Designing a nanobody against a bacterial sulfur carrier

How do you hold on to a surface that is greasy in one place and charged right beside it? This site on the bacterial molybdopterin synthase sulfur carrier subunit mixes leucine, proline and valine with acids and arginines, mostly in loops. A binder has to cover the nonpolar groups without cutting the polar ones off from water or a partner.

The target sequence: MQIAVHCYGATRLHTGSDTLMLSLPEPATVADALAALASRSEAFAALLKQCAVAIGDELVRRTHPLKPGDELALLPPVAGG

The starting nanobody (VHH): EVQLVESGGGVVQPGGSLRLSCAASGSSISGYLMAWYRQAPGKQRELVALIMPDGGAWSADSVKGRFTISRVNAKDTVYLQMNSLRPEDTALYYCYMIDIESTDDEDYWGQGTLVTVSS

Co-folded model of the target and the binder:
Amino acid sequence: MQIAVHCYGATRLHTGSDTLMLSLPEPATVADALAALASRSEAFAALLKQCAVAIGDELVRRTHPLKPGDELALLPPVAGG
Amino acid sequence: EVQLVESGGGVVQPGGSLRLSCAASGSSISGYLMAWYRQAPGKQRELVALIMPDGGAWSADSVKGRFTISRVNAKDTVYLQMNSLRPEDTALYYCYMIDIESTDDEDYWGQGTLVTVSS
């Protein structure tokens, strides 16, 4: 299945883009999408553990099942000040 | 039973400030992602800000630099400091609590607190 990923804040540094597409086997969960993204680098894997994930405005659990065409938003924390 | 009770809403002039509170009962907020949503009349509900269990925070571009979310786990309370308020911030503001690492389908909503920004 194809999943669009919207990269915000520091996640763009690790992907080089505002948006990327993932191909995942069916069935897959949000955790599976994060694992595929995490394989890009150890630094990104660490950041992804700190991210919230949303589909639209719905915050989703790591166990949330994915559907073809879902659009994930990666919401990283901002450094506290 | 887990309940979230929001407070601190009211009527304020443009440029003013309000601080919303969300008190949880029936559960500790430790380990939970806490968030604020809002719904303006005739619009869909939108995510405004969230704070991770460890304190990492995020806010939507529409409120970036004006709203600050915070949490005090010892009080089981989450806050939304709203500064430089604008008429478009007028909405019912909801507290939301979810364990993003759980396999359980449990999330919790408050009933909302109304914020009106008018000149």

All structures and changes in binding here come from computation, not experiment. Residues are numbered sequentially along each chain, not by an antibody scheme.

At the start, the binder's L47, L50 and Y96 gather around target L59, and its Y37 hydrogen bonds to the backbone of target D57. Of the binder's variable loops, CDR2 touches target A52, L75 and V78, while CDR3 lies along target R61 and R62. Each variant is made from, and compared with, the best design so far, called the parent sequence.

The first variant combines A to V at position 35 in CDR1 with I to L at position 100 and D to N at position 104 in CDR3. It scores below the parent sequence and is dropped. In the parent, A35 grazes target L59, and the backbones of I100 and D104 hydrogen bond to target R62 and R61, respectively. The variant has no reliable modelled structure, and no single substitution can be blamed.

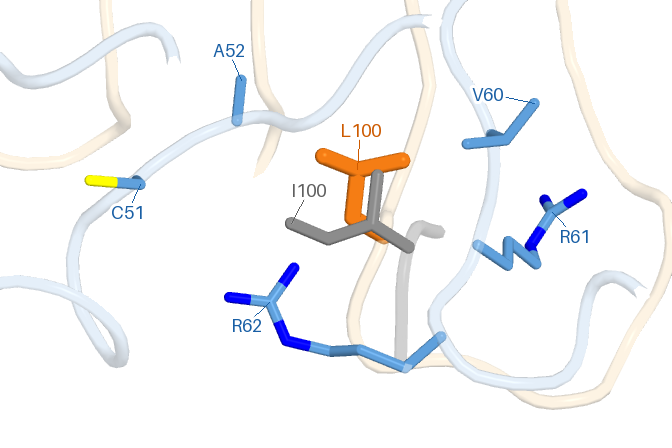
I to L at position 100, with the old side chain gray, the new one orange, and target C51, A52, V60, R61 and R62 blue. Only one of the repeated predictions is pictured each time, with dashes for its possible hydrogen bonds; the text follows the consensus of the predictions, so the two can differ.

The next pairs A to V at position 35 with two CDR2 substitutions, M to L at position 52 and A to S at position 57. Predicted affinity is far lower. Beforehand, binder M52 rests against target A52, and binder A57 shares a backbone hydrogen bond with target V78. Where the new side chains sit is uncertain, because the complex cannot be modelled with confidence.

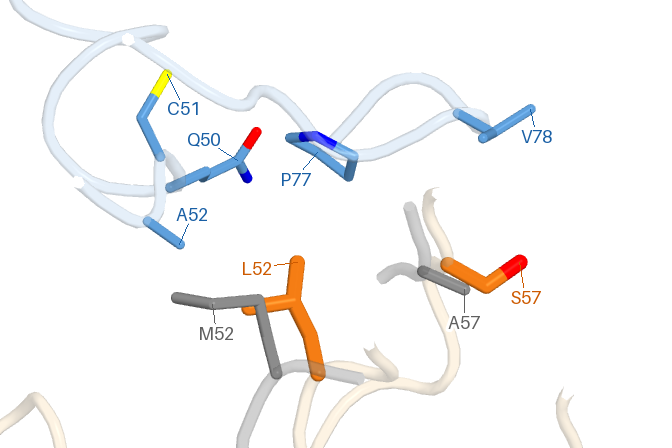
M to L at position 52 and A to S at position 57, with target Q50, C51, A52, P77 and V78.

On its own, D to Q at position 104 leaves predicted binding about the same, and the parent sequence stays. Both residues hydrogen bond to target R61 through their own backbone, which may be why removing the side chain's charge matters so little.

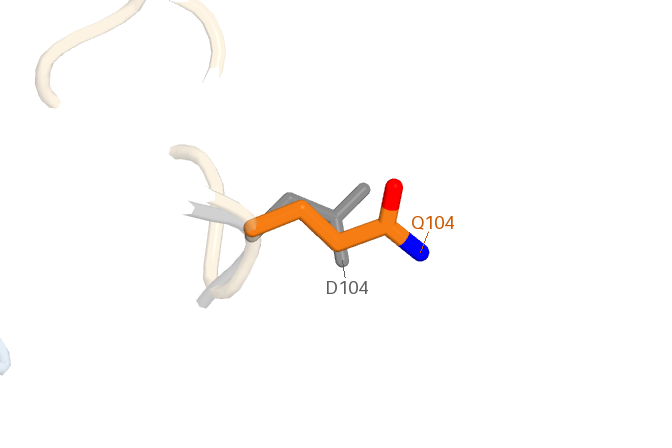
D to Q at position 104, with no target residue close enough to draw.

D to Q at position 104 then returns alongside G to S at position 56 in CDR2 and D to K at position 107 in CDR3. Together they are predicted to improve binding, and this becomes the parent sequence. Serine lies against target P77, which glycine only brushed. Lysine replaces a marginal contact with target R61 by a salt bridge to target E58, while binder Q104 now only skims target R61.

The effects spread. Binder Y37 and Y96 gain hydrogen bonds to the backbone of target L59, and binder I98 shifts from target R61 to V60. Binder E101 loses its salt bridge to target R62, and binder E106 its backbone hydrogen bond to target R61. Putting a positive charge near a target acid is a plausible source of the gain, but this variant cannot apportion credit.

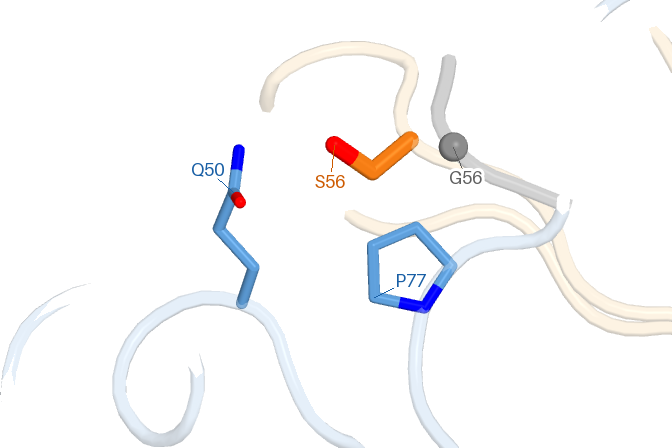
G to S at position 56, with target Q50 and P77.

Combining M to A at position 52, Q to D at position 104 and K to N at position 107 is expected to hurt badly. In the parent, M52 sits loosely among target K49, Q50, C51, A52 and R62, and Q104 hardly reaches target R61. Alanine would leave much of the methionine's space empty, and neutral asparagine cannot keep the salt bridge to target E58. Either could matter, but there is no trustworthy structure to check.

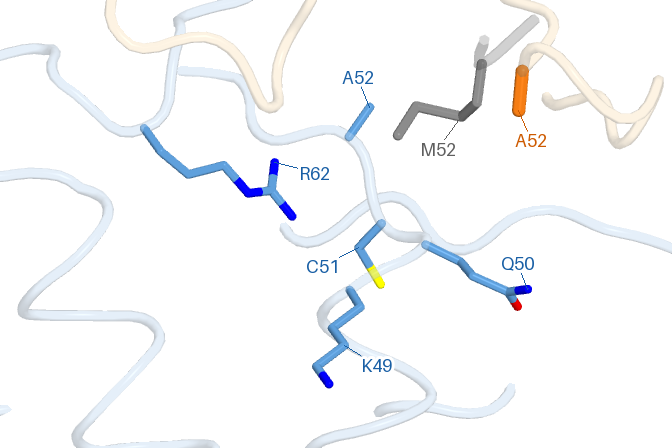
M to A at position 52, with target K49, Q50, C51, A52 and R62.

With K to R at position 107, predicted affinity is lower. Arginine forms a salt bridge with target E58 just as lysine does, so the contacts do not explain the loss. Its broader, flatter tip may fit less comfortably, which suggests that charge is only part of what this position needs.

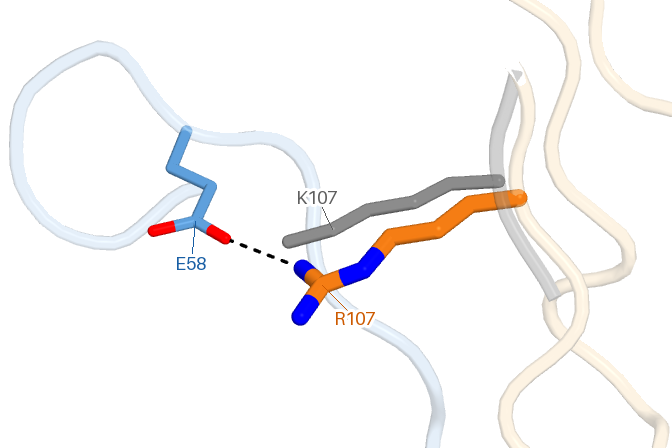
K to R at position 107, with target E58.

M to L at position 52, this time alone, is predicted to impair binding. Leucine presses against target Q50, where methionine made light contacts across target K49 to A52 and R62. A flexible, unbranched chain may follow this surface better than a branched one of similar size.

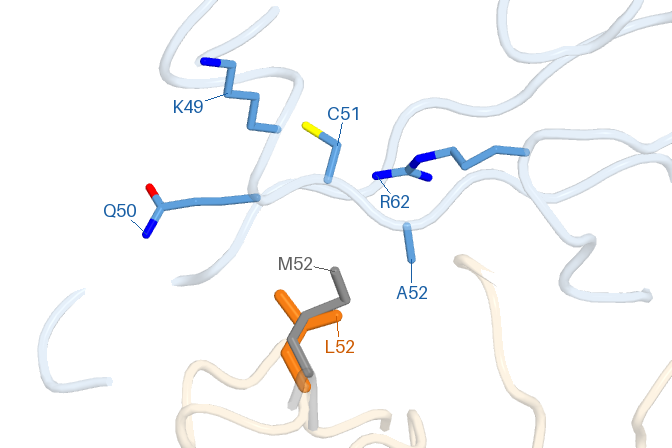
M to L at position 52, with target K49, Q50, C51, A52 and R62.

Further along CDR2, S to A at position 59 scores level with the parent sequence and is not kept. Both small side chains only just reach target V78, so the serine hydroxyl seems to contribute little.

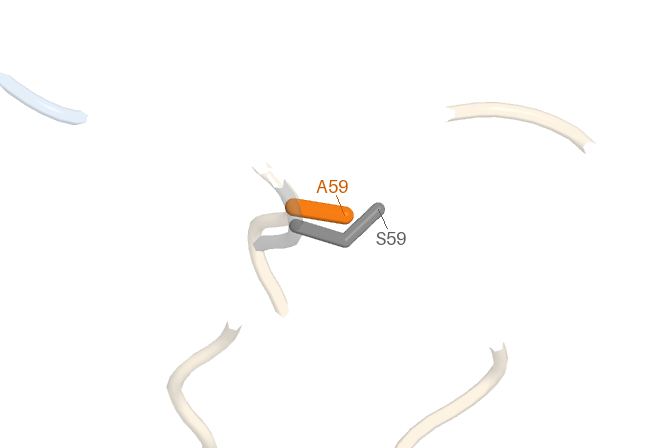
S to A at position 59, with no target residue near enough to show.

A to F at position 57 makes little difference to predicted affinity, and alanine stays. The backbone hydrogen bond with target V78 survives, and the ring adds packing against that same valine. An extra nonpolar contact does not automatically make a better design.

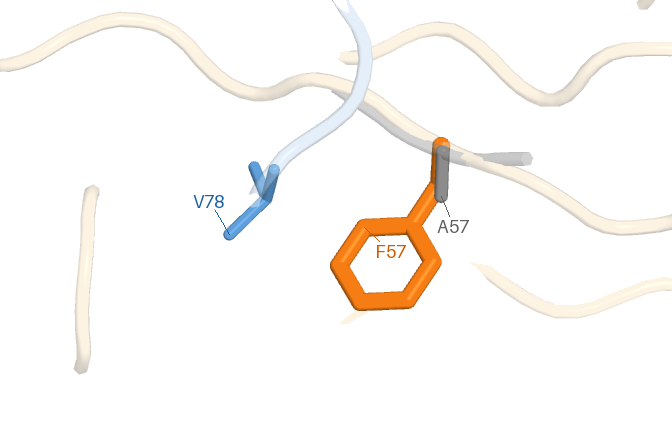
A to F at position 57, with target V78.

In CDR3, S to A at position 102 is expected to help, and it joins the parent sequence. The residue's backbone hydrogen bonds to target T63 before and after, so the contacts offer no explanation. Alanine may favor the loop's bound shape, or spare the cost of stripping water from a hydroxyl.

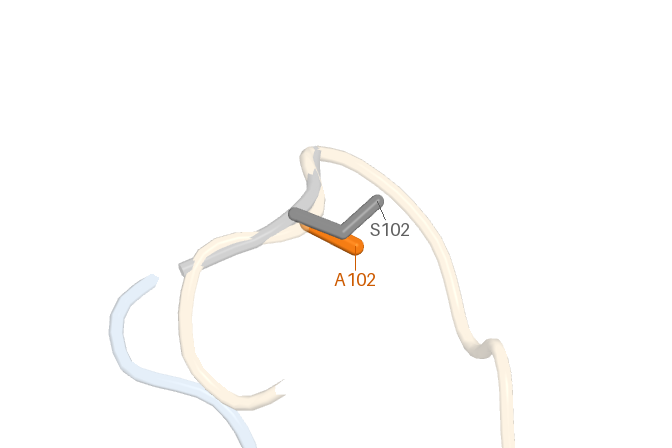
S to A at position 102, with no target residue within drawing range.

With A to T at position 57, predicted binding is essentially unchanged, and the parent stands. Threonine keeps the backbone hydrogen bond with target V78, as alanine and phenylalanine do. Such different side chains faring alike suggests that this position works mainly through its backbone.

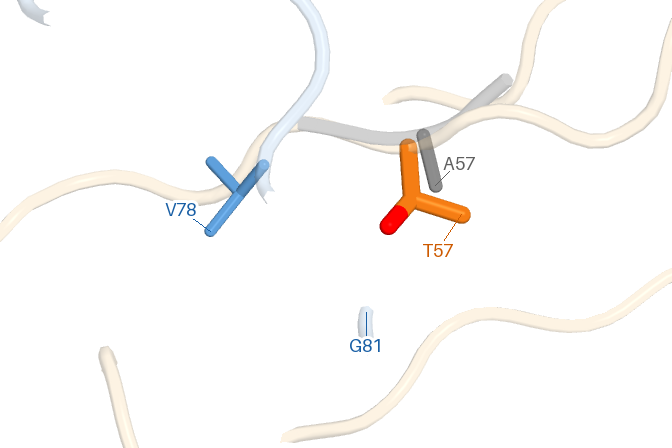
A to T at position 57, with target V78 and G81.

K to D at position 107, a return to the starting residue, scores below the parent sequence. The salt bridge with target E58 gives way to a faint contact with target R61. Binder Y96 loses its hydrogen bond to target L59, and binder I98 and I100 lose their packing against target V60 and R61, respectively. In exchange, binder M52 and S56 engage target Q50, and binder E101 regains target R62, but this evidently does not compensate. Because the substitution comes alone, it supports a contribution from lysine to the earlier combined gain.

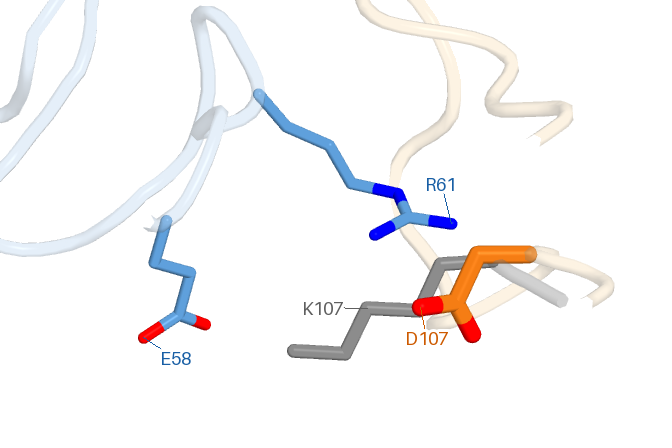
K to D at position 107, with target E58 and R61.

The next variant spans all three CDRs, with L to Y at position 33, S to T at position 56 and Y to R at position 96. It is predicted to impair binding severely. In the parent, L33 lightly touches target A52 and L59, S56 meets target P77, and Y96 both covers target L59 and hydrogen bonds to its backbone. Charged arginine seems a poor replacement for a ring beside a leucine, but with several substitutions and no dependable structure, that remains a guess.

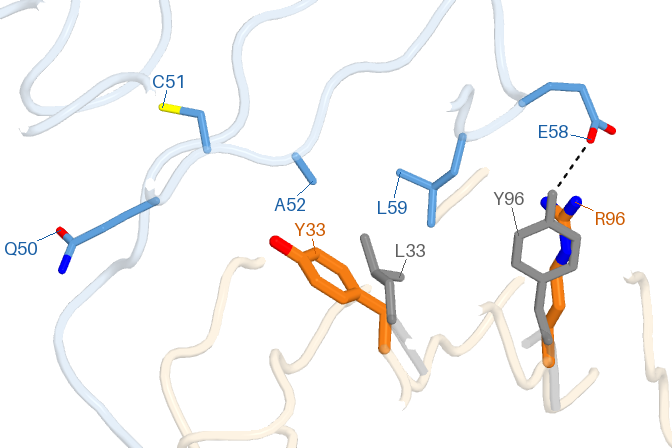
Y to R at position 96 and L to Y at position 33, with target Q50, C51, A52, E58 and L59.

S to Y at position 56 is expected to hurt. Tyrosine keeps the contact with target P77 and adds both packing and a hydrogen bond with target Q50, so contacts alone would suggest the opposite. Accommodating the large ring may cost more than those interactions return.

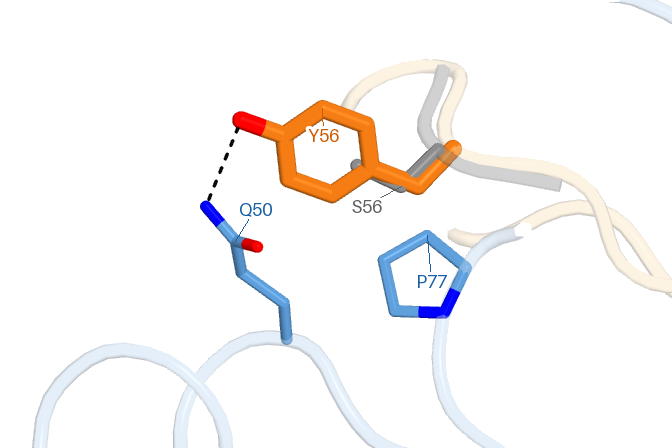
S to Y at position 56, with target Q50 and P77.

M to H at position 52 scores far below the parent sequence. In the current parent, methionine lies against target C51 and A52. Histidine still meets target A52 and hydrogen bonds to the backbone of target Q50, but a rigid, polar ring is probably a poor match for these small nonpolar neighbors. Like the leucine result, this points toward a slim, flexible side chain.

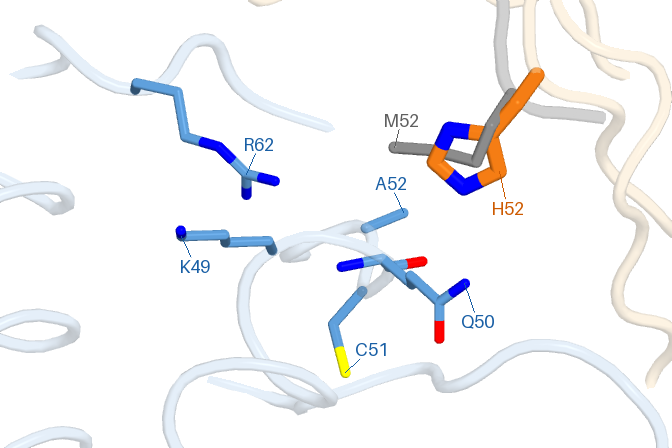
M to H at position 52, with target K49, Q50, C51, A52 and R62.

For S to K at position 59, predicted affinity is higher, and lysine is carried forward. It lies against target V78, which serine scarcely reached, although binder L50 loses its packing with target L75. Lysine has a long hydrocarbon stem beneath its charge, and since alanine made no difference here, reach is a plausible explanation.

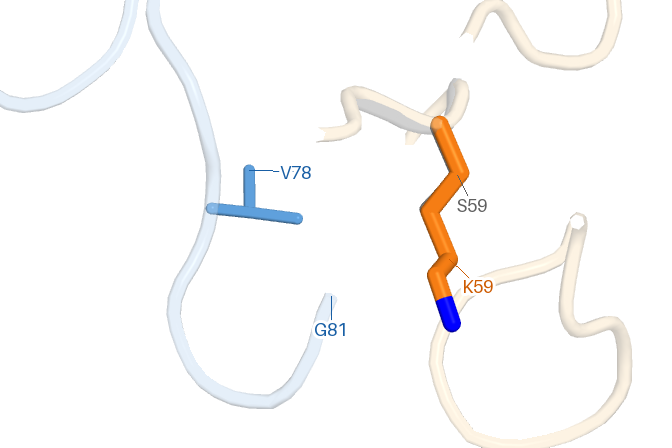
S to K at position 59, with target V78 and G81.

T to Y at position 103, in CDR3, is predicted to impair binding, so threonine remains. Either residue makes only glancing contact with target R61 and T63. The ring finds no new partner, and the contacts leave the penalty unexplained.

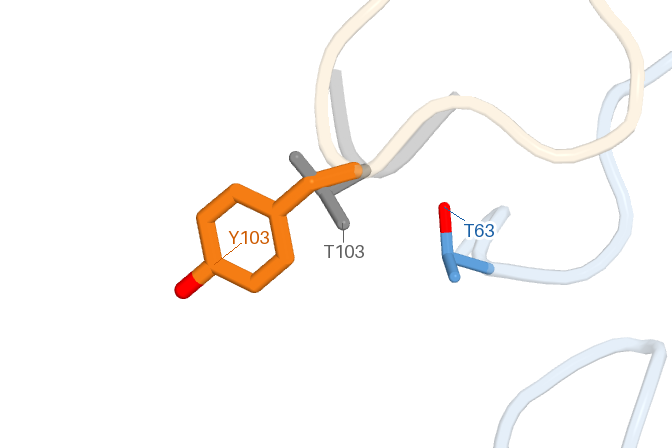
T to Y at position 103, with target T63.

L to F at position 50, in CDR2, is predicted to improve binding and is kept. Leucine contacts target A52 and L59, and phenylalanine holds both while extending to target L75 and P77. Its broad ring appears to join these nonpolar residues into one covered patch. Elsewhere, binder L33 settles against target L59, binder M52 meets target P77, and binder E101 recovers its salt bridge with target R62. Binder Y96 and I100 give up their packing against target L59 and R61, respectively.

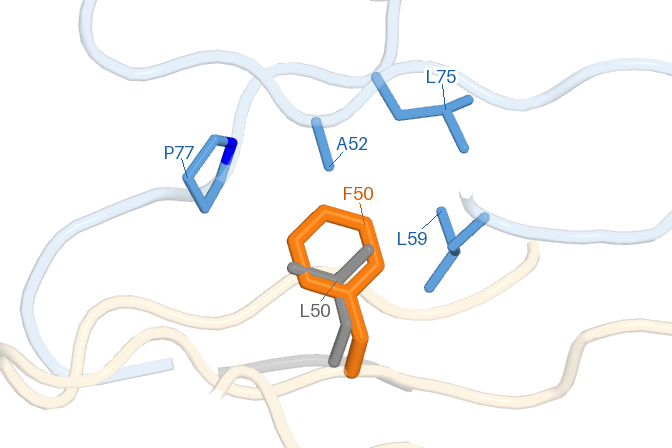
L to F at position 50, with target A52, L59, L75 and P77.

This last variant is the best overall. It scores far above the starting nanobody, and its interface is predicted with confidence. It carries L to F at position 50, G to S at position 56, S to K at position 59, S to A at position 102, D to Q at position 104 and D to K at position 107.

The final sequence: EVQLVESGGGVVQPGGSLRLSCAASGSSISGYLMAWYRQAPGKQRELVAFIMPDGSAWKADSVKGRFTISRVNAKDTVYLQMNSLRPEDTALYYCYMIDIEATQDEKYWGQGTLVTVSS

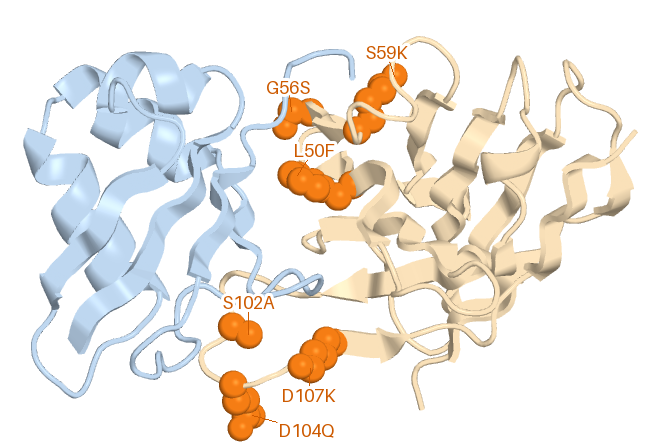
The whole final complex, with the target pale blue, the binder pale orange and the side chains that differ from the start as orange spheres.

The predictions favor a binder that covers target A52, L59, L75 and P77 with nonpolar side chains. An aromatic ring at binder position 50 spans that patch, supported by the binder's L33, L47, W58 and flexible M52. At its edge, small serine is preferred to tyrosine at position 56, and a long lysine at position 59 is preferred to serine.

Around that patch, the predictions favor matched charges and satisfied backbone groups. Binder K107 pairs with target E58, binder R45 with target D57 and E58, and binder E101 and D105 with target R62 and R61, respectively. The binder's Y37 and Y96 hydrogen bond to the target's backbone, while its positions 57, 100 and 102 use their own backbones to hold target V78, R62 and T63. Position 57 tolerates varied side chains, and position 102 does better with alanine than serine. Many of the supporting residues are never changed alone, so their roles rest on the modelled structure.

The substitutions to avoid, by these predictions, are leucine or histidine at binder position 52, aspartate or arginine at 107, and tyrosine at 56 or 103. Added bulk is best placed where it meets nonpolar target surface, and even there a new contact is no guarantee of higher predicted affinity.